Scientist: A phenylalanine on one of the target's helices sits amid the site, with strands and loops nearby. The target is a Grh/CP2 DB domain-containing protein from jawed vertebrates, and the binder is a nanobody, with both chains numbered sequentially.

Target: MVRPRLTIYVCQESQQVRDPQHEHEDGDGSSGTFFVYHAVYLEELTAAELMEKLAQLFRVPAQQIQQIYKQGPTGIHVLVSDEMIQNFQDESCFVLDTMKAESNDSYHIILK

Starting nanobody: EVQLVESGGGLVQAGGSLRLSCVASGIIINFNYAAWYRQPPGNERDWVATILNDITLYADSVKGRFTVSRDNAKNTLYLQMNSLEPEDTATYYCWDLNLQIWGQGTLVTVSS

Predicted structure:
């Protein structure tokens, strides 16, 4: 198996999965819920590749993703460039958000 | 075992309406990132609609006629299909990002 050059993990921002068999609290205040992270494997380390891989993950056409932003510590959005991706730490975890773009039928992805 | 279960399919005349439902069996989810696909007889599975939190996206062939939505109180994903055409005849499948599984499908047949 060829190892990818970079692996990142992404999850949805909000609570998404609840297991009824584990409804009892386990000390974290959750009622049997957990967050699911999805692996994204990158080889070319470009914004175009990341857009295509995220579109496959969401099951939408890639052309509907207009831009990918990274939310910085101050809450500002910084465009995710090829250079930024090349500097991601392997196995970094991001929380995904989406924001409607001004173009019809398009949206931005926010990595937090 | 976790499964997605689609329902609401059936035979309908052109111009009619149907509402499809999708629920998860064995686990409770909110369908915050989810999609509908369809497979016409003898053809590949085609994208129909996607919900990404507050954003909804549609294939051009269904825009204005189909609406994807969810009801968090019932943990159910919906596809409202109006002004149905014979070309909408297909088996309809739901998909959820957190589970990354397909349902069994529900058959929709639109007669002329």

Colleague: Nothing here is measured: every structure and outcome comes from a computer model.

Scientist: Imagine the starting binder with glycine in place of Leu52 and aspartate in place of Asn98. How does its affinity compare?

Colleague: Predicted affinity is lower, so the start remains the running best. Leu52 rests on the target's Tyr107, while Asn98 hydrogen-bonds to its Gln12 and touches Val17 and Val36. The variant has no reliable placement. Lost packing or a poorly accommodated charge could be responsible.

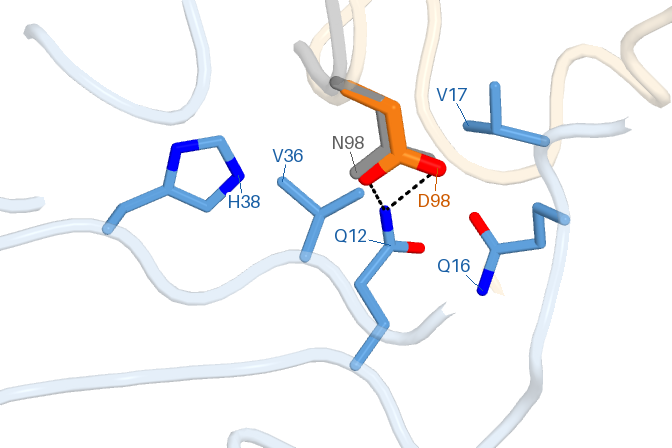
Aspartate in place of Asn98 near the target's Gln12, Val17 and Val36, with the old side chain gray, the new one orange and target residues blue. The close-ups each come from a single predicted structure, whose polar contacts are dashed; the discussion ignores those that don't recur across predictions.

Scientist: Do threonine in place of Leu52 and alanine in place of Leu57 make a better binder?

Colleague: No, a far worse one is predicted, with no dependable pose. Both CDR2 leucines lean on the target's Tyr107, and the second also meets its Asp105. Shortening both may strip too much cover from that ring.

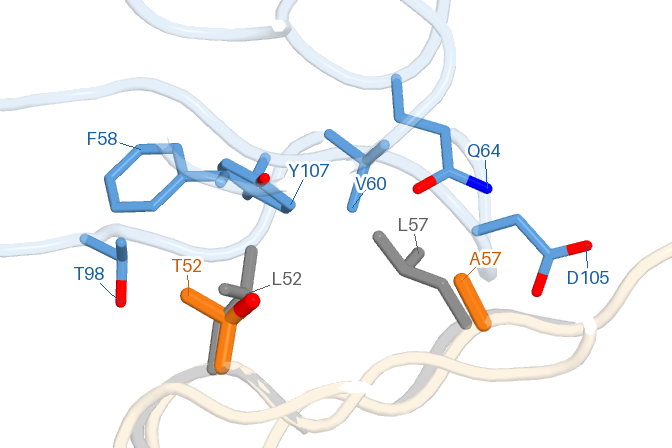
Threonine in place of Leu52 and alanine in place of Leu57, near the target's Asp105 and Tyr107.

Scientist: True or false: glutamine in place of Asn98 would outperform the running best.

Colleague: True, by the prediction, and we carry it forward. This CDR3 amide switches its hydrogen bond from the target's Gln12 to Ser14, keeping Val36. An extra methylene may help it reach polar partners, although the binder's Ile28 loses its backbone bond to the target's Arg18.

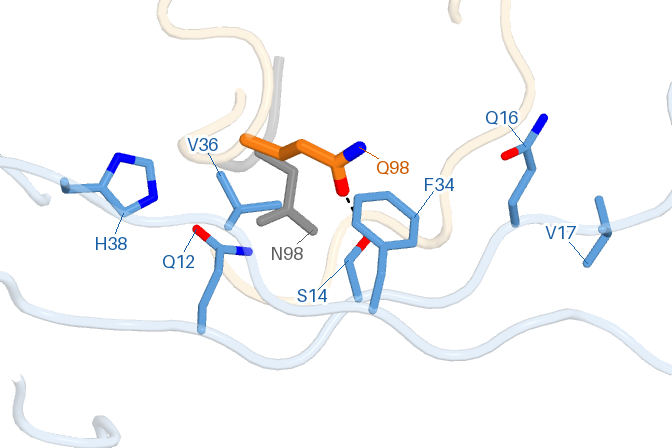
Glutamine in place of Asn98, with the target's Gln12, Ser14 and Val36.

Scientist: Picture threonine in place of the binder's Leu57. Where does affinity land?

Colleague: The computed affinity is roughly unchanged, so leucine stays. Threonine keeps the target's Asp105 and Tyr107, loses Ser106 and hydrogen-bonds to Gln64. The gain and loss may cancel.

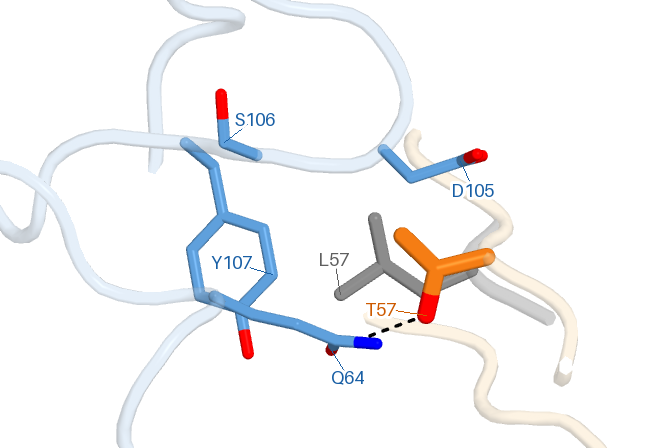
Threonine in place of Leu57, with the target's Gln64, Asp105, Ser106 and Tyr107.

Scientist: Does the binder improve with serine in place of Tyr33 and tyrosine in place of Leu57?

Colleague: No, predicted binding is much worse, and the model cannot place it confidently. Tyr33, in CDR1, covers the target's Gln12, Phe58 and Leu96. Serine could leave a gap there, or the new ring could crowd the target's Tyr107. This round cannot separate those possibilities.

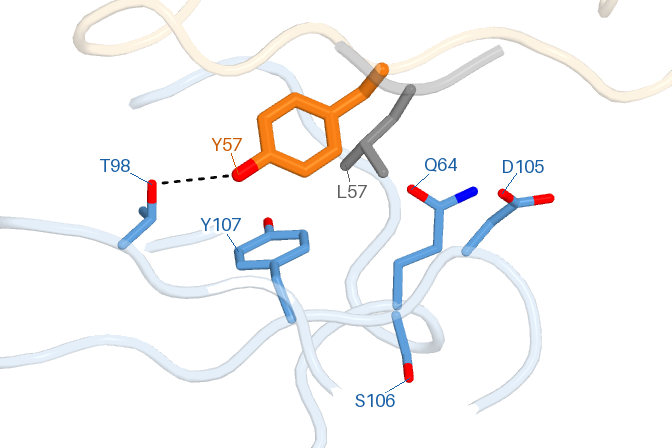
Tyrosine in place of Leu57, near the target's Asp105, Ser106 and Tyr107.

Scientist: True or false: leucine in place of Gln100 would beat the running best.

Colleague: True in the model, and it is kept. The CDR3 glutamine hydrogen-bonds to the target's His38. Leucine gives up that bond but nestles against His38 and the target's Leu57 and Phe58, a largely nonpolar patch that plausibly prefers hydrocarbon. The pose also shifts, bringing backbone bonds from the binder's Trp95 to the target's Phe58 and from Ile28 to the target's Arg18.

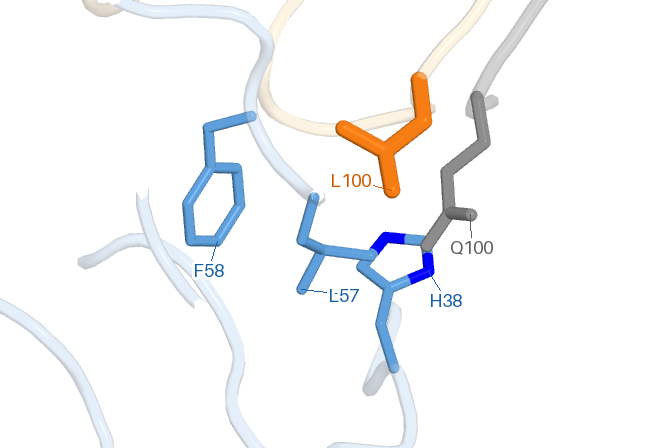
Leucine in place of Gln100, with the target's His38, Leu57 and Phe58.

Scientist: Suppose the binder has tyrosine in place of Thr50 and phenylalanine in place of Leu100. What happens to affinity?

Colleague: It is predicted to fall sharply, and no convincing pose emerges. Thr50, in CDR2, only grazes the target's Val60, while Leu100 already occupies the patch beside its Phe58. Either ring might need more room than is available.

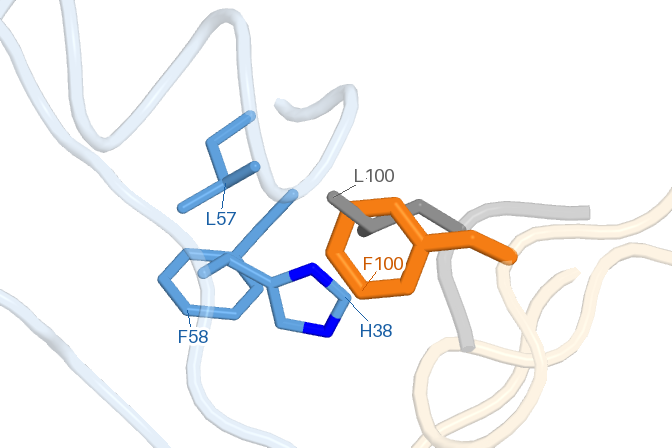
Phenylalanine in place of Leu100, near the target's His38, Leu57 and Phe58.

Scientist: Does threonine in place of Leu57 help the binder as it now stands?

Colleague: Yes, predicted binding improves, and threonine stays. Both side chains touch the target's Gln64, Asp105 and Tyr107, but threonine adds a hydrogen bond to Gln64. It forms that bond in the earlier tie too. The difference may be that leucine no longer has a Ser106 contact to give up in the shifted pose.

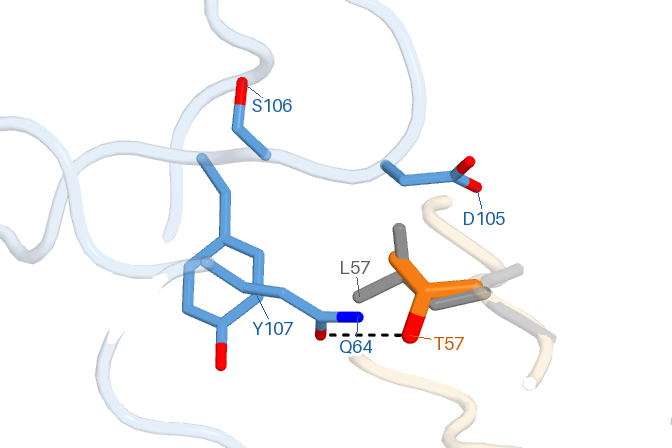
Threonine in place of Leu57, with the target's Gln64, Asp105 and Tyr107.

Scientist: True or false: aspartate in place of Ile28, with leucine in place of Thr57, would outperform the running best.

Colleague: False, it is expected to underperform badly. In CDR1, Asp28 has a backbone bond to the target's Arg18, but no salt bridge, and it loses isoleucine's contact with Pro20. The returning leucine forfeits the bond to the target's Gln64. Both losses may contribute.

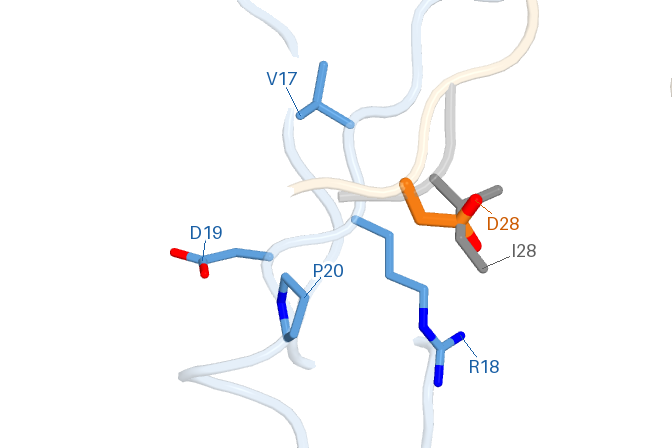
Aspartate in place of Ile28, with the target's Arg18 and Pro20.

Scientist: Imagine changing only CDR3's Leu97, with arginine in its place. How does affinity compare?

Colleague: It is far lower in the prediction, with no trustworthy pose. Leucine lies against the target's Phe58. Arginine probably brings a charge that is costly to bury on this nonpolar surface.

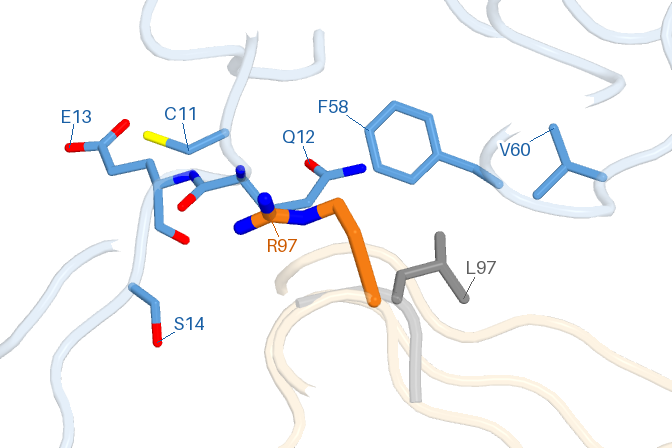
Arginine in place of Leu97, overlaid on the earlier design's pose near the target's Phe58 and Val60.

Scientist: Do tryptophan in place of Tyr33 and methionine in place of Leu97 make a better binder?

Colleague: Yes, the model says so, and both carry forward. Tyr33 by now touches just the target's Gln12 and Glu13, whereas tryptophan spans its Gln12, Phe58, Leu96, Asp97 and Thr98. Flexible methionine keeps the target's Phe58 and reaches Val60. Broader nonpolar cover is a likely reason, though neither mutation can take the credit alone.

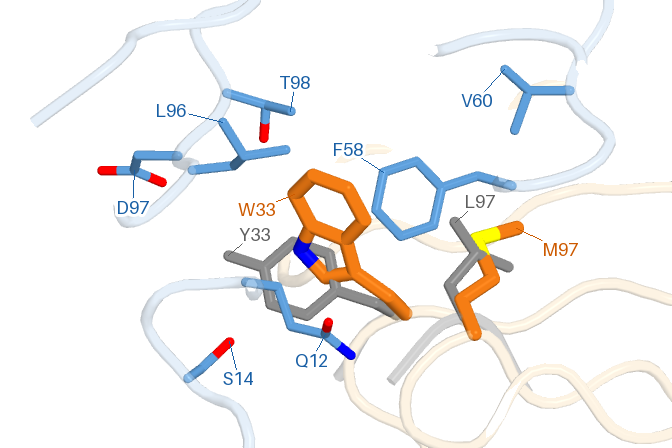
Tryptophan in place of Tyr33 and methionine in place of Leu97, with the target's Phe58, Val60 and Leu96.

Scientist: True or false: glycine in place of Asn53 would bind better than the running best.

Colleague: False, the two are predicted to tie, so asparagine remains. This CDR2 residue merely brushes the target's Ser14 and Asp97, and glycine makes no lasting contact. There seems little to lose.

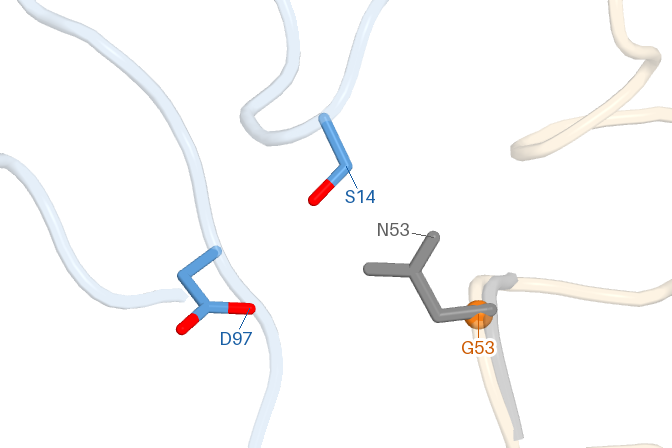
Glycine in place of Asn53, near the target's Ser14 and Asp97.

Scientist: Consider valine in place of Ile55 and leucine in place of Thr57. How does affinity fare?

Colleague: Computed affinity drops. Ile55, in CDR2, lies across the target's Thr98, Met99, Lys100 and Tyr107, and the shorter valine holds only the last two. Leucine again cannot hydrogen-bond to the target's Gln64. New bonds from the binder's Leu52 and Asn53 apparently fail to compensate.

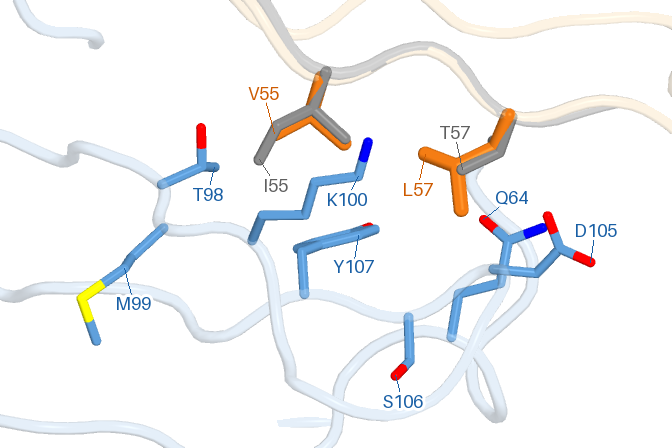
Valine in place of Ile55 and leucine in place of Thr57, with the target's Gln64, Thr98, Met99 and Tyr107.

Scientist: Is the binder better with tryptophan in place of Met97?

Colleague: No, it is predicted to be far worse. Tryptophan keeps the target's Phe58 and Val60 and even bonds to the Phe58 backbone, while the binder's Leu99 loses the target's Val17. The contacts hardly explain so large a fall, though the rigid ring may strain CDR3.

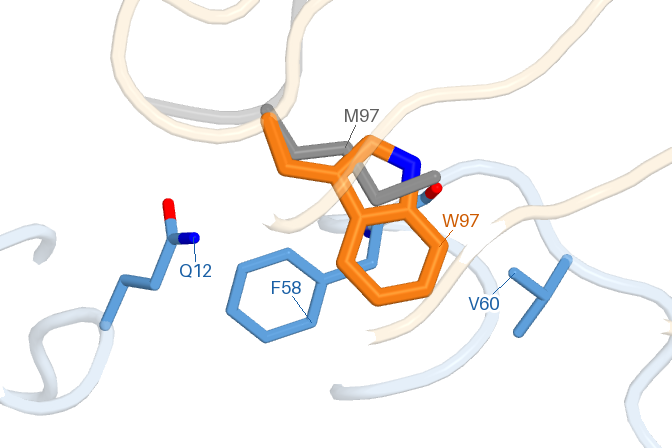
Tryptophan in place of Met97, with the target's Phe58 and Val60.

Scientist: True or false: valine in place of Leu100 would outdo the running best.

Colleague: False, it trails by a wide margin in the model. Leucine reaches the target's His38, Leu57 and Phe58, while valine only skims His38 and Arg59. The binder's Trp95 also loses its bond to the target's backbone. Being nonpolar seems insufficient without leucine's reach.

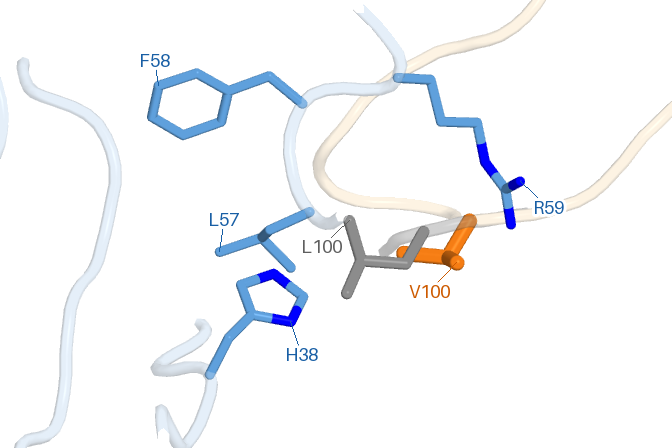
Valine in place of Leu100, with the target's His38, Leu57, Phe58 and Arg59.

Scientist: Imagine histidine in place of Gly26 and leucine in place of Ile28. How does affinity compare?

Colleague: Predicted affinity is comparable, so neither is kept. Gly26 scarcely meets the target's Asp19 and Pro20, and histidine finds no steady partner. Leu28 trades the target's Arg18 and Pro20 for Phe34, suggesting that this part of CDR1 has more than one way to sit.

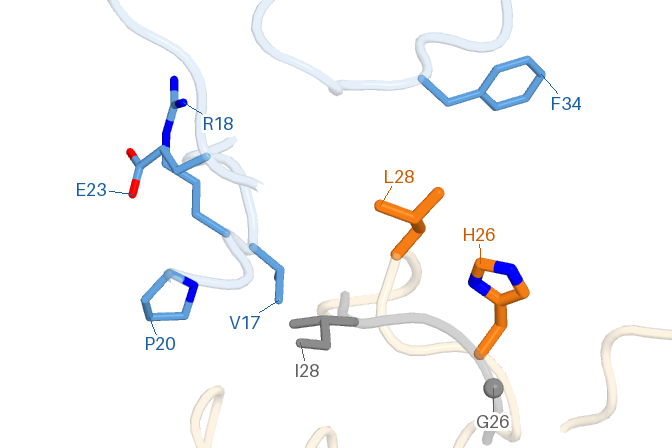
Histidine in place of Gly26 and leucine in place of Ile28, with the target's Arg18, Pro20 and Phe34.

Scientist: Which design comes out best overall?

Colleague: The one carrying Trp33, Thr57, Met97, Gln98 and Leu100. It is predicted to bind far better than the start, with a confidently modelled interface.

Final nanobody: EVQLVESGGGLVQAGGSLRLSCVASGIIINFNWAAWYRQPPGNERDWVATILNDITTYADSVKGRFTVSRDNAKNTLYLQMNSLEPEDTATYYCWDMQLLIWGQGTLVTVSS

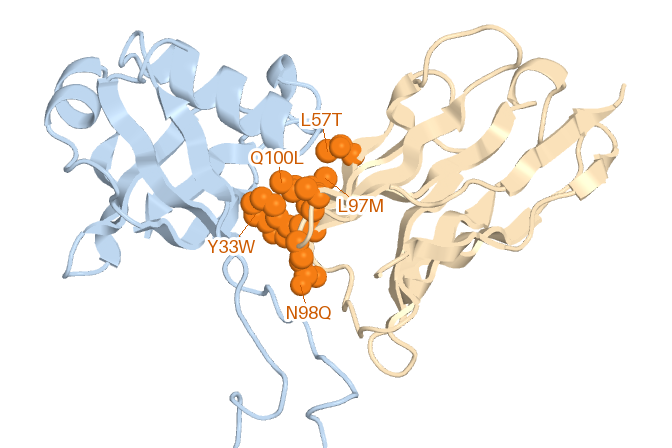
The whole final complex, with the target pale blue, the binder pale orange and side chains that differ from the start as orange spheres.

Scientist: What does this target want from a binder?

Colleague: The predictions favor well-fitted nonpolar cover around the target's Phe58. That means the binder's Trp95, a leucine at 100, and the pairing of a broad ring at 33 with flexible methionine at 97. The binder's Leu52 and Ile55 extend the cover to the target's Thr98 and Tyr107.

Around that core, they favor neutral polar groups: binder Gln98 by the target's Gln12 to Val17 stretch and, once Leu100 is present, binder Thr57 bonding to the target's Gln64. The framework contributes too, with Tyr37 bonding to the backbone of the target's Arg59 and Lys63 forming a salt bridge with its Asp105.

On the binder, the predictions argue against arginine or tryptophan at 97 and valine at 100. Shrinking 33, 52 or 55, putting rings at 50, 57 or 100, and adding aspartate at 28 or 98 also look unfavorable, though that evidence comes only from paired mutations.